Fitting a nanobody to a nucleotidyl transferase domain

The site on this target, a polymerase nucleotidyl transferase domain-containing protein from Actinomycetes, poses a problem of mixed chemistry. Leucine, methionine and phenylalanine side chains lie close to acidic and basic ones, so a binder has to cover greasy surface without stranding charged groups away from water. The binder here is a 116-residue nanobody. All structures and outcomes below are computed predictions, and none is an experimental measurement.

Target sequence: MPKASATPETRAIRDLLAARHLEFEDLLRKYGATSPKLFGSVARGVAHAGSDIDILVEMDPSDGNLLMRASGLMEECRSLFGRDVDIFPLQLLRRPVADTALVDAVAL

Starting nanobody: EVQLVESGGGLVQPGRSLTLSCAASGFTVSNYIMGWYRQAPGKQRELVAAILDDSTTYADSVKGRFTISRDNAKNSIYLQMNSLRPEDTALYYCAALIATEIKRYWGQGTQVTVSS

The predicted pose of the binder on its target:
Amino acid sequence: MPKASATPETRAIRDLLAARHLEFEDLLRKYGATSPKLFGSVARGVAHAGSDIDILVEMDPSDGNLLMRASGLMEECRSLFGRDVDIFPLQLLRRPVADTALVDAVAL
Amino acid sequence: EVQLVESGGGLVQPGRSLTLSCAASGFTVSNYIMGWYRQAPGKQRELVAAILDDSTTYADSVKGRFTISRDNAKNSIYLQMNSLRPEDTALYYCAALIATEIKRYWGQGTQVTVSS
Repeated sequence: MPKASATPETRAIRDLLAARHLEFEDLLRKYGATSPKLFGSVARGVAHAGSDIDILVEMDPSDGNLLMRASGLMEECRSLFGRDVDIFPLQLLRRPVADTALVDAVAL
Repeated sequence: EVQLVESGGGLVQPGRSLTLSCAASGFTVSNYIMGWYRQAPGKQRELVAAILDDSTTYADSVKGRFTISRDNAKNSIYLQMNSLRPEDTALYYCAALIATEIKRYWGQGTQVTVSS
């Protein structure tokens, strides 16, 4: 919904993600993450000042410590985008919560 | 309102021990991923230990020296830090991943300084 549904902060965040897309993909490869999707207020178009960038990813648990990989990716993304970012591997979420989050998710 | 309040930091000599505490309110610690992060000056923040249910995980740099634990009656988590080294010097943060909100909350941090 291009006009009244997206806040200025939502648009600014989406522009930032697009501008840093190649660097973000390098980080995803570094931590073994795939299929990034926005969720939460940015995905719904209602972000405001103080909103985090919330990103769902897939991480294969057989590739190593999920919590450490997700935390590493999160911290490098915070540096890359210059604002709060949370990374949530689907594999760490309980299934009903993961299914609910995916309803509004926006592929990156 | 979710709150996390850390305590127990201080100045200690190498080889000594400290116990950090994190008292939580607004949620039940046993239901969520709880963790300790640290950030040294000029370095990126890192997860050092996390607990969910009976499962724990540790950064390689602290395995065998640090132990995360939970006291459900006090709604608190702890970090027992043994055999401290100067490279453990950092601001230590308690964090909670509240999965039902898909949101992470942070405490204010407590400073640990390991210096001879």

Numbering runs sequentially along each chain and follows no antibody scheme. At the start, the binder's Ile33, Leu47 and Thr57 gather around target Leu67, while framework Tyr37 meets target Met74 and framework Arg45 pairs with target Glu75. CDR3 covers the area around target Phe88. Each variant is made from the parent sequence, meaning the best design so far.

Judged against the parent sequence, A59Y with A99D and K103E confers greatly diminished predicted binding. Ala59 in CDR2 and Ala99 and Lys103 in CDR3 originally only graze target Met68, Val97 and Phe88, respectively. The variant has no reliable placement, so its contacts are unknown. New carboxylates beside nonpolar surface could be costly, as could the bulk of tyrosine.

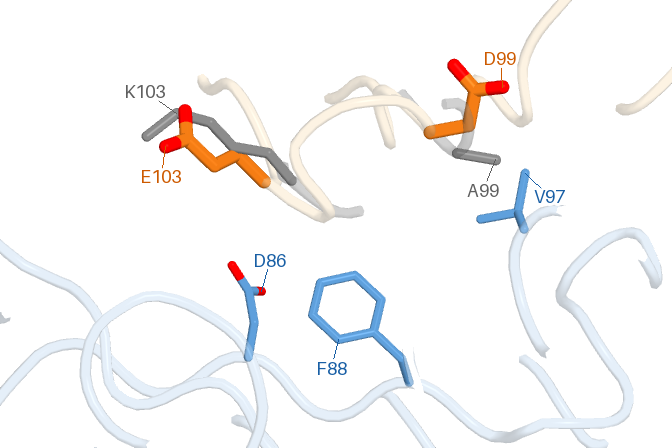
A99D and K103E overlaid on the parent pose near target Asp86, Phe88 and Val97, with old side chains gray, new ones orange and target residues blue. Only one of the repeated predictions is pictured each time, with dashes for its possible hydrogen bonds; the discussion ignores those that don't recur across predictions.

Predicted affinity after D53K, I102R and R104K is sharply reduced. In the parent, Asp53 of CDR2 just brushes target Arg94. In CDR3, Ile102 nestles among target Phe39, Phe88, Val97 and Ala101, while Arg104 lies against target Met74, forms a salt bridge with Asp86 and hydrogen-bonds to the Ile87 backbone. No convincing complex emerges for the variant. Putting a charge into the hydrophobic cluster is a plausible cause, though the mutations are not tested separately.

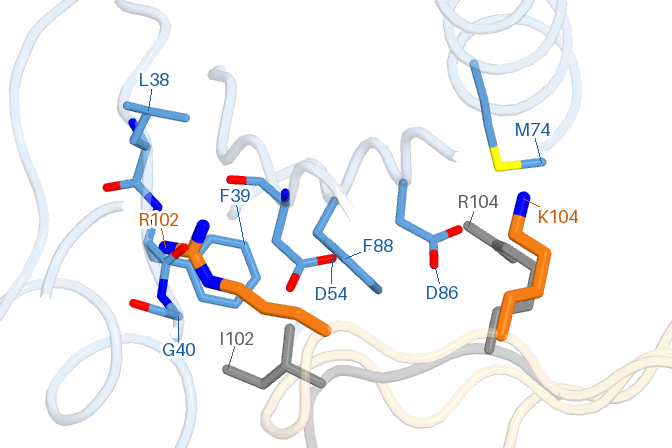
I102R and R104K overlaid on the parent pose, with target Phe39, Met74, Asp86 and Phe88.

With A50M, Y58V and R104L, the binder is expected to hold the target far less avidly. Ala50 and Tyr58 in CDR2 start with only marginal contact to target Leu67 and Met68, and the variant's position is too uncertain to interpret. A leucine side chain can supply neither the salt bridge nor the hydrogen bond of binder Arg104, which may account for part of the loss.

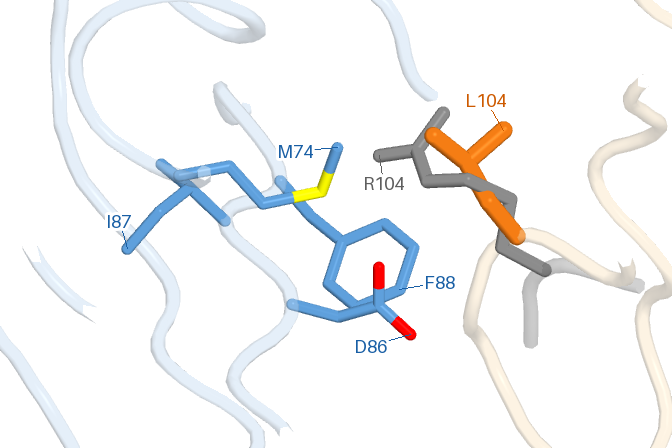
R104L overlaid on the parent pose, with target Met74, Asp86, Ile87 and Phe88.

Per the model, binding after L52R moves upward. The CDR2 leucine hardly reaches target Arg94, whereas arginine donates a hydrogen bond to the backbone of target Leu92. That bond appears to outweigh any repulsion from bringing a positive charge near Arg94. L52R joins the parent sequence.

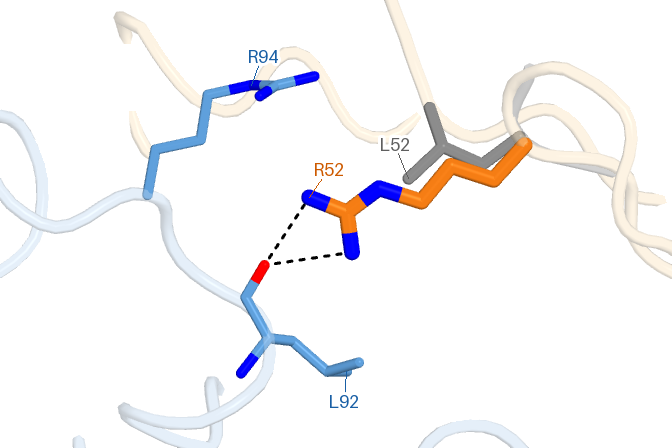
L52R with target Leu92 and Arg94.

Set against the new parent, I33L with T57M and A59W confers much weaker computed binding. Position 33 in CDR1 still rests on target Leu67, and position 59 on target Met68. Binder Met57 spreads over target Asn65, Leu67 and Met68 but gives up threonine's hydrogen bond to Asn65. The nanobody shifts, and its Tyr37 loses contact with target Ser71 and Met74, suggesting that the larger CDR2 side chains lever the framework off the helix.

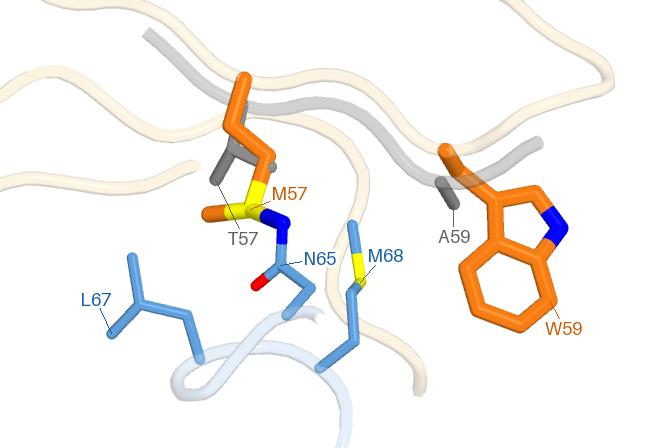
T57M and A59W with target Asn65, Leu67 and Met68.

Modelled affinity after Y58L, A59I and K103W is greatly reduced. The parent's Ala59 sits against target Met68, while its Tyr58 and Lys103 are peripheral. The variant settles into no dependable arrangement. Branched isoleucine may crowd Met68, but there are no new contacts with which to check that idea.

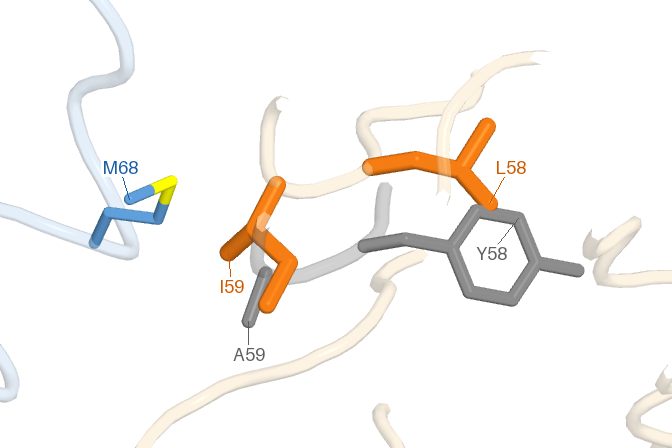
A59I and Y58L with target Met68.

With I98S, A99P and T100S, the binder is predicted to engage the target more avidly. Within this CDR3 stretch, position 98 has no lasting target contact before or after, Pro99 skims target Leu92, Leu93, Arg94 and Val97, and Ser100 lightly touches the last two. Elsewhere, binder Ile33 gains packing on target Leu92, and binder Tyr37 loses its hydrogen bond to target Ser71. A better loop shape may be responsible, though no single mutation can take the credit. All three are carried forward.

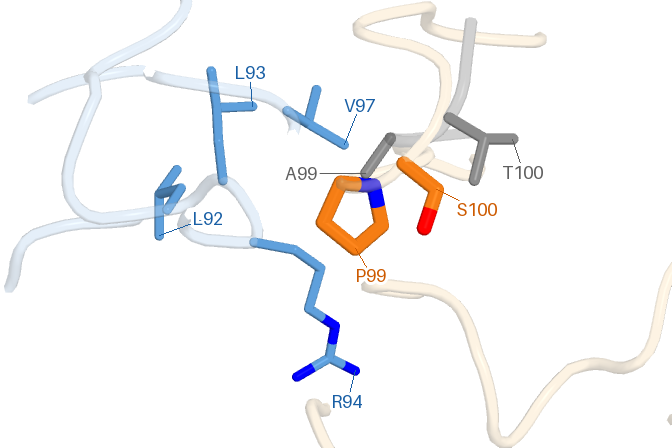
A99P and T100S with target Leu92, Leu93, Arg94 and Val97.

Computed binding after I33L, R52P and L97W moves downward relative to the parent. Leu33 keeps the same target partners, and Trp97 in CDR3 adds target Leu92 to the existing contact with Phe88. Binder Pro52 leans on target Leu67 but cannot replace arginine's hydrogen bond to the Leu92 backbone. Binder Tyr37 regains its bond to target Ser71, while binder Thr57 comes away from Leu67. The added packing seemingly fails to repay what is lost.

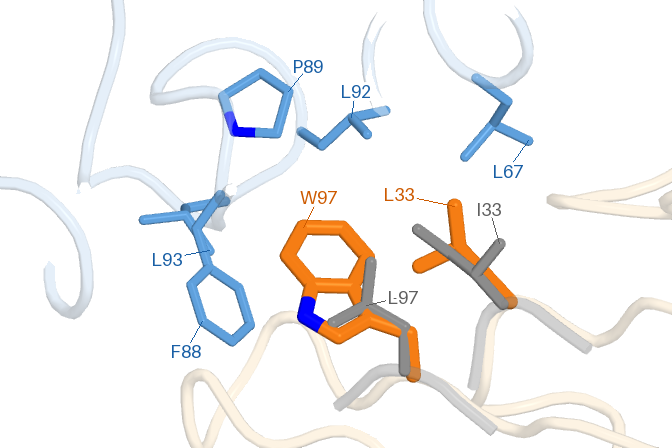
L97W and I33L with target Leu67, Phe88, Pro89, Leu92 and Leu93.

Compared with the parent sequence, S100N confers essentially no change in predicted binding. The binder's serine only skirts target Arg94 and Val97, whereas asparagine hydrogen-bonds to Arg94. A bond at the rim may be worth little more than the bonds to water it replaces. Ser100 stays.

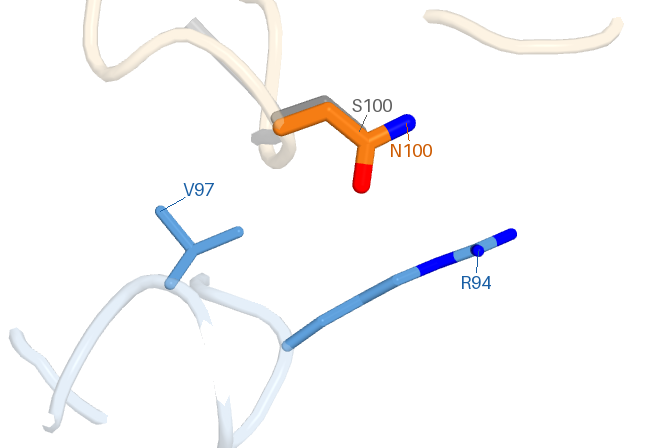
S100N with target Arg94 and Val97.

Expected affinity after P99A is about unchanged. The restored alanine rests on target Leu93, while binder Ile33 loses target Leu92 and binder Arg104 loses its hydrogen bond to the target Ile87 backbone. Proline thus seems unnecessary for the earlier CDR3 gain, at least with both serines present. The parent keeps Pro99.

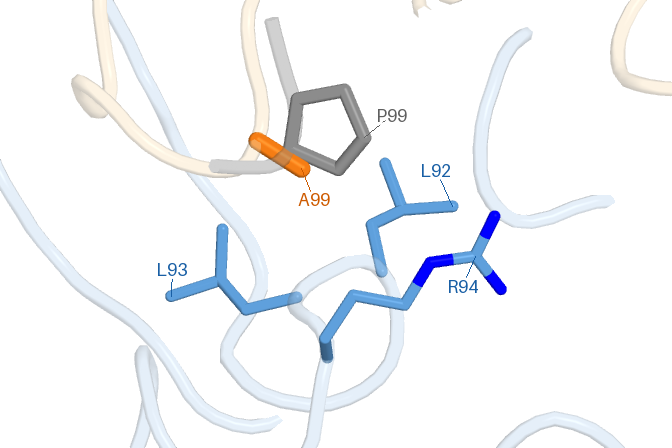
P99A with target Leu92, Leu93 and Arg94.

With Y32Q, the modelled binder grips the target more avidly. Neither tyrosine nor glutamine at this CDR1 position makes persistent contact with the target. Binder Arg104 gains packing against target Asp86 and Phe88, so the effect may be relayed through the loops, but the contacts do not show how. Y32Q enters the parent sequence.

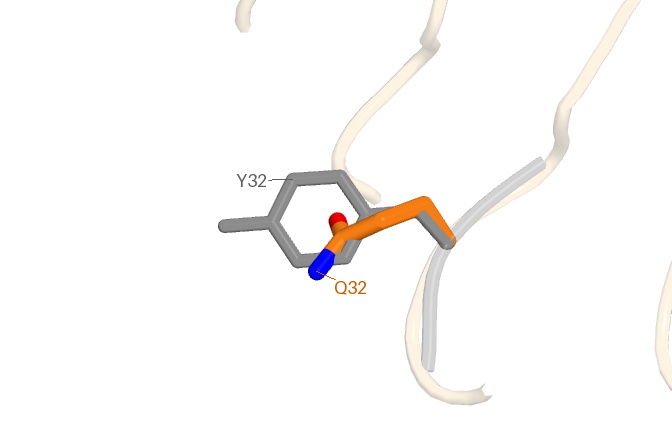
Y32Q, with no target residue near enough to draw.

Per the model, binding after R52K moves neither clearly up nor down. Lysine lies against target Leu92 in place of arginine's hydrogen bond to its backbone. That particular bond therefore looks dispensable, and the earlier gain may reflect a long, flexible, basic side chain reaching this target loop. Arg52 is retained.

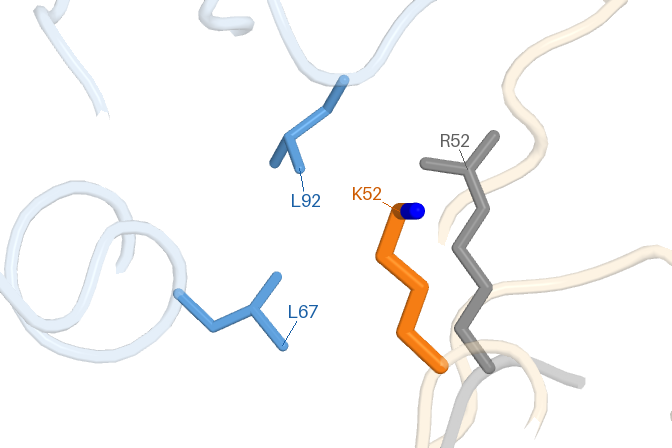
R52K with target Leu67 and Leu92.

Judged against the parent, N31W with I33L and R104E confers severely diminished predicted binding. The parent's Asn31 in CDR1 is at the fringe near target Arg94, its Ile33 spans target Leu67 and Leu92, and its Arg104 contacts target Met74, Asp86, Ile87 and Phe88. The variant cannot be placed with confidence. Glutamate is a likely culprit, since it would face the negative Asp86 and has no side-chain donor for the Ile87 backbone.

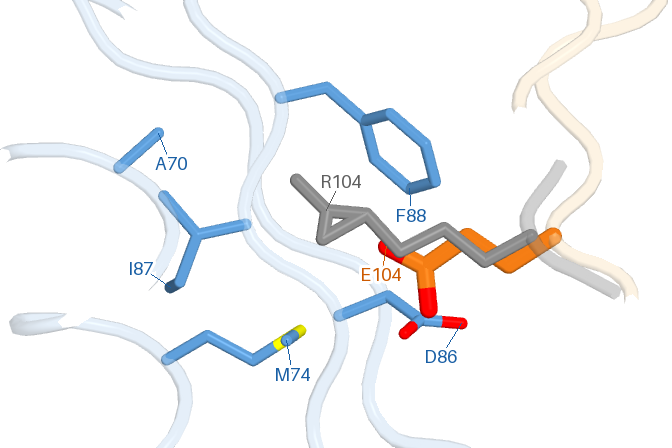
R104E overlaid on the parent pose, with target Met74, Asp86, Ile87 and Phe88.

Computed affinity after S100P is reduced. Serine's faint contact with target Val97 disappears, and binder Arg104 stops packing against target Asp86 and Phe88. Target Arg94 gains a salt bridge with binder Asp53 but also comes near the positive binder Arg52. A second consecutive proline may bend CDR3 away from its preferred fit.

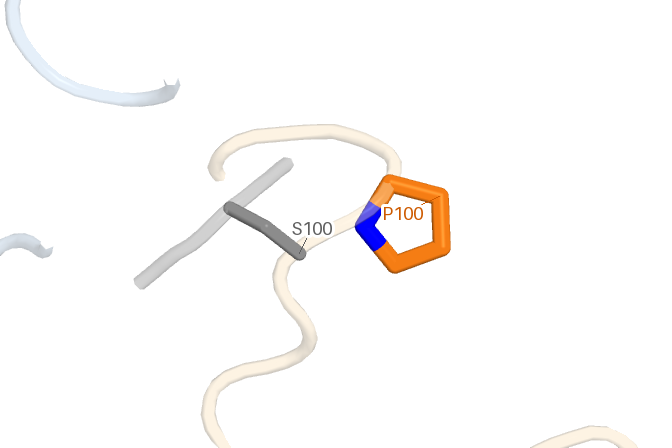
S100P, with the parent binder overlaid on the new pose and no target residue near enough to draw.

With I33F, P99L and R104W, the binder is predicted to bind far less avidly. Each new side chain keeps its predecessor's target partners, and Trp104 even preserves the hydrogen bond to the Ile87 backbone. Binder Tyr37 trades packing on target Met74 for a bond to Ser71, binder Ile102 gains target Ala101, and binder Arg52 nears target Arg94. These contacts do not readily explain so large a drop, although removing the positive charge beside target Asp86 may contribute.

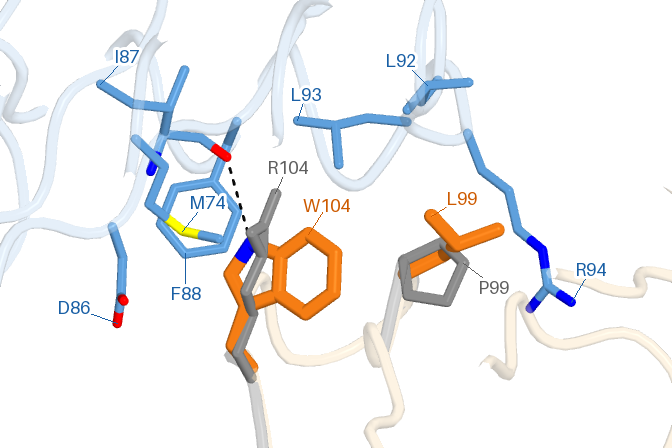
R104W and P99L with target Met74, Asp86, Ile87, Phe88 and Leu93.

Modelled binding after Y58F, A59V and K103F moves downward. Both new phenylalanines remain peripheral, while Val59 presses on target Met68 more than alanine does. Hydrogen bonds appear between binder Tyr37 and target Ser71 and between the backbones of binder Pro99 and target Arg94, yet binder Arg104 loses its packing on target Phe88. That loss may matter, but the contacts give no clear explanation.

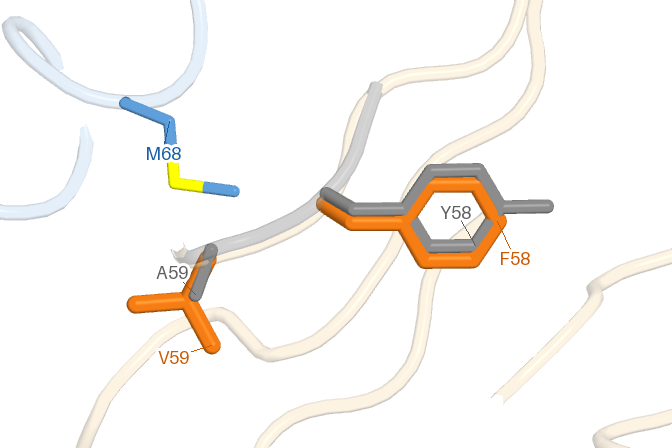
A59V and Y58F with target Met68.

Relative to the parent sequence, I33K with I102V and K103W confers much poorer predicted binding. The parent's Ile33 covers target Leu67 and Leu92, its Ile102 fills the space among target Phe39, Phe88, Leu93 and Val97, and its Lys103 scarcely meets Phe88. No trustworthy bound structure results for the variant. Lysine would bring charge between the leucines and valine would fill less of the cluster, so either could contribute.

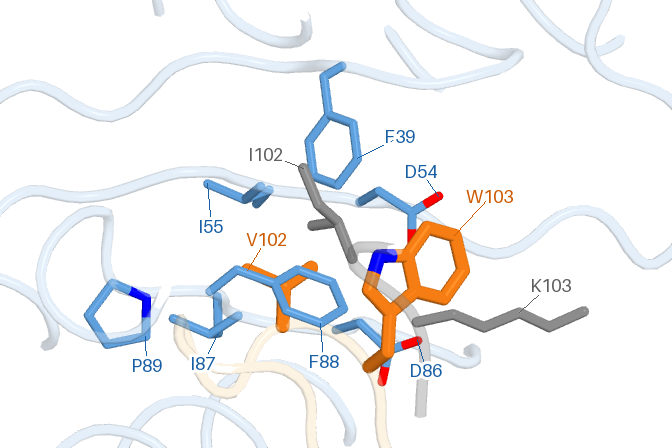
I102V and K103W overlaid on the parent pose, with target Phe39, Asp86, Ile87 and Phe88.

The best design overall carries Y32Q, L52R, I98S, A99P and T100S. It is predicted to bind far better than the starting nanobody, and its interface is modelled with confidence.

Final sequence: EVQLVESGGGLVQPGRSLTLSCAASGFTVSNQIMGWYRQAPGKQRELVAAIRDDSTTYADSVKGRFTISRDNAKNSIYLQMNSLRPEDTALYYCAALSPSEIKRYWGQGTQVTVSS

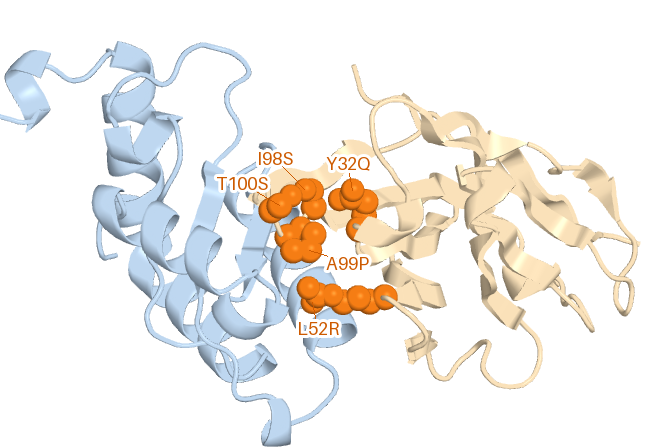
The whole final complex, with the target pale blue, the binder pale orange and side chains that differ from the start as orange spheres.

For this target, the predictions favor aliphatic side chains on the hydrophobic patches: binder Ile33 and Leu47 around target Leu67, binder Leu97 on target Phe88, and binder Ile102 among target Phe39, Phe88, Leu93 and Val97. They also favor arginine at binder position 104, lying along target Met74, Asp86 and Phe88 and bonding to the Ile87 backbone. Every variant that replaces it fares far worse, though always with other mutations present. The framework contributes Tyr37 and Trp106 at target Met74, and Gln44 and Arg45 at target Glu75, while the small polar Thr57 of CDR2 bonds to target Asn65.

The predicted gains come from around this core: a long basic residue at binder position 52 reaching target Leu92, glutamine at 32, and serines at 98 and 100 flanking proline or alanine. The predictions disfavor proline at binder position 100. On the weaker evidence of combined mutations, they also argue against charge at 33 or 102, acidic residues in CDR3, and extra bulk at 57 and 59 beside target Met68.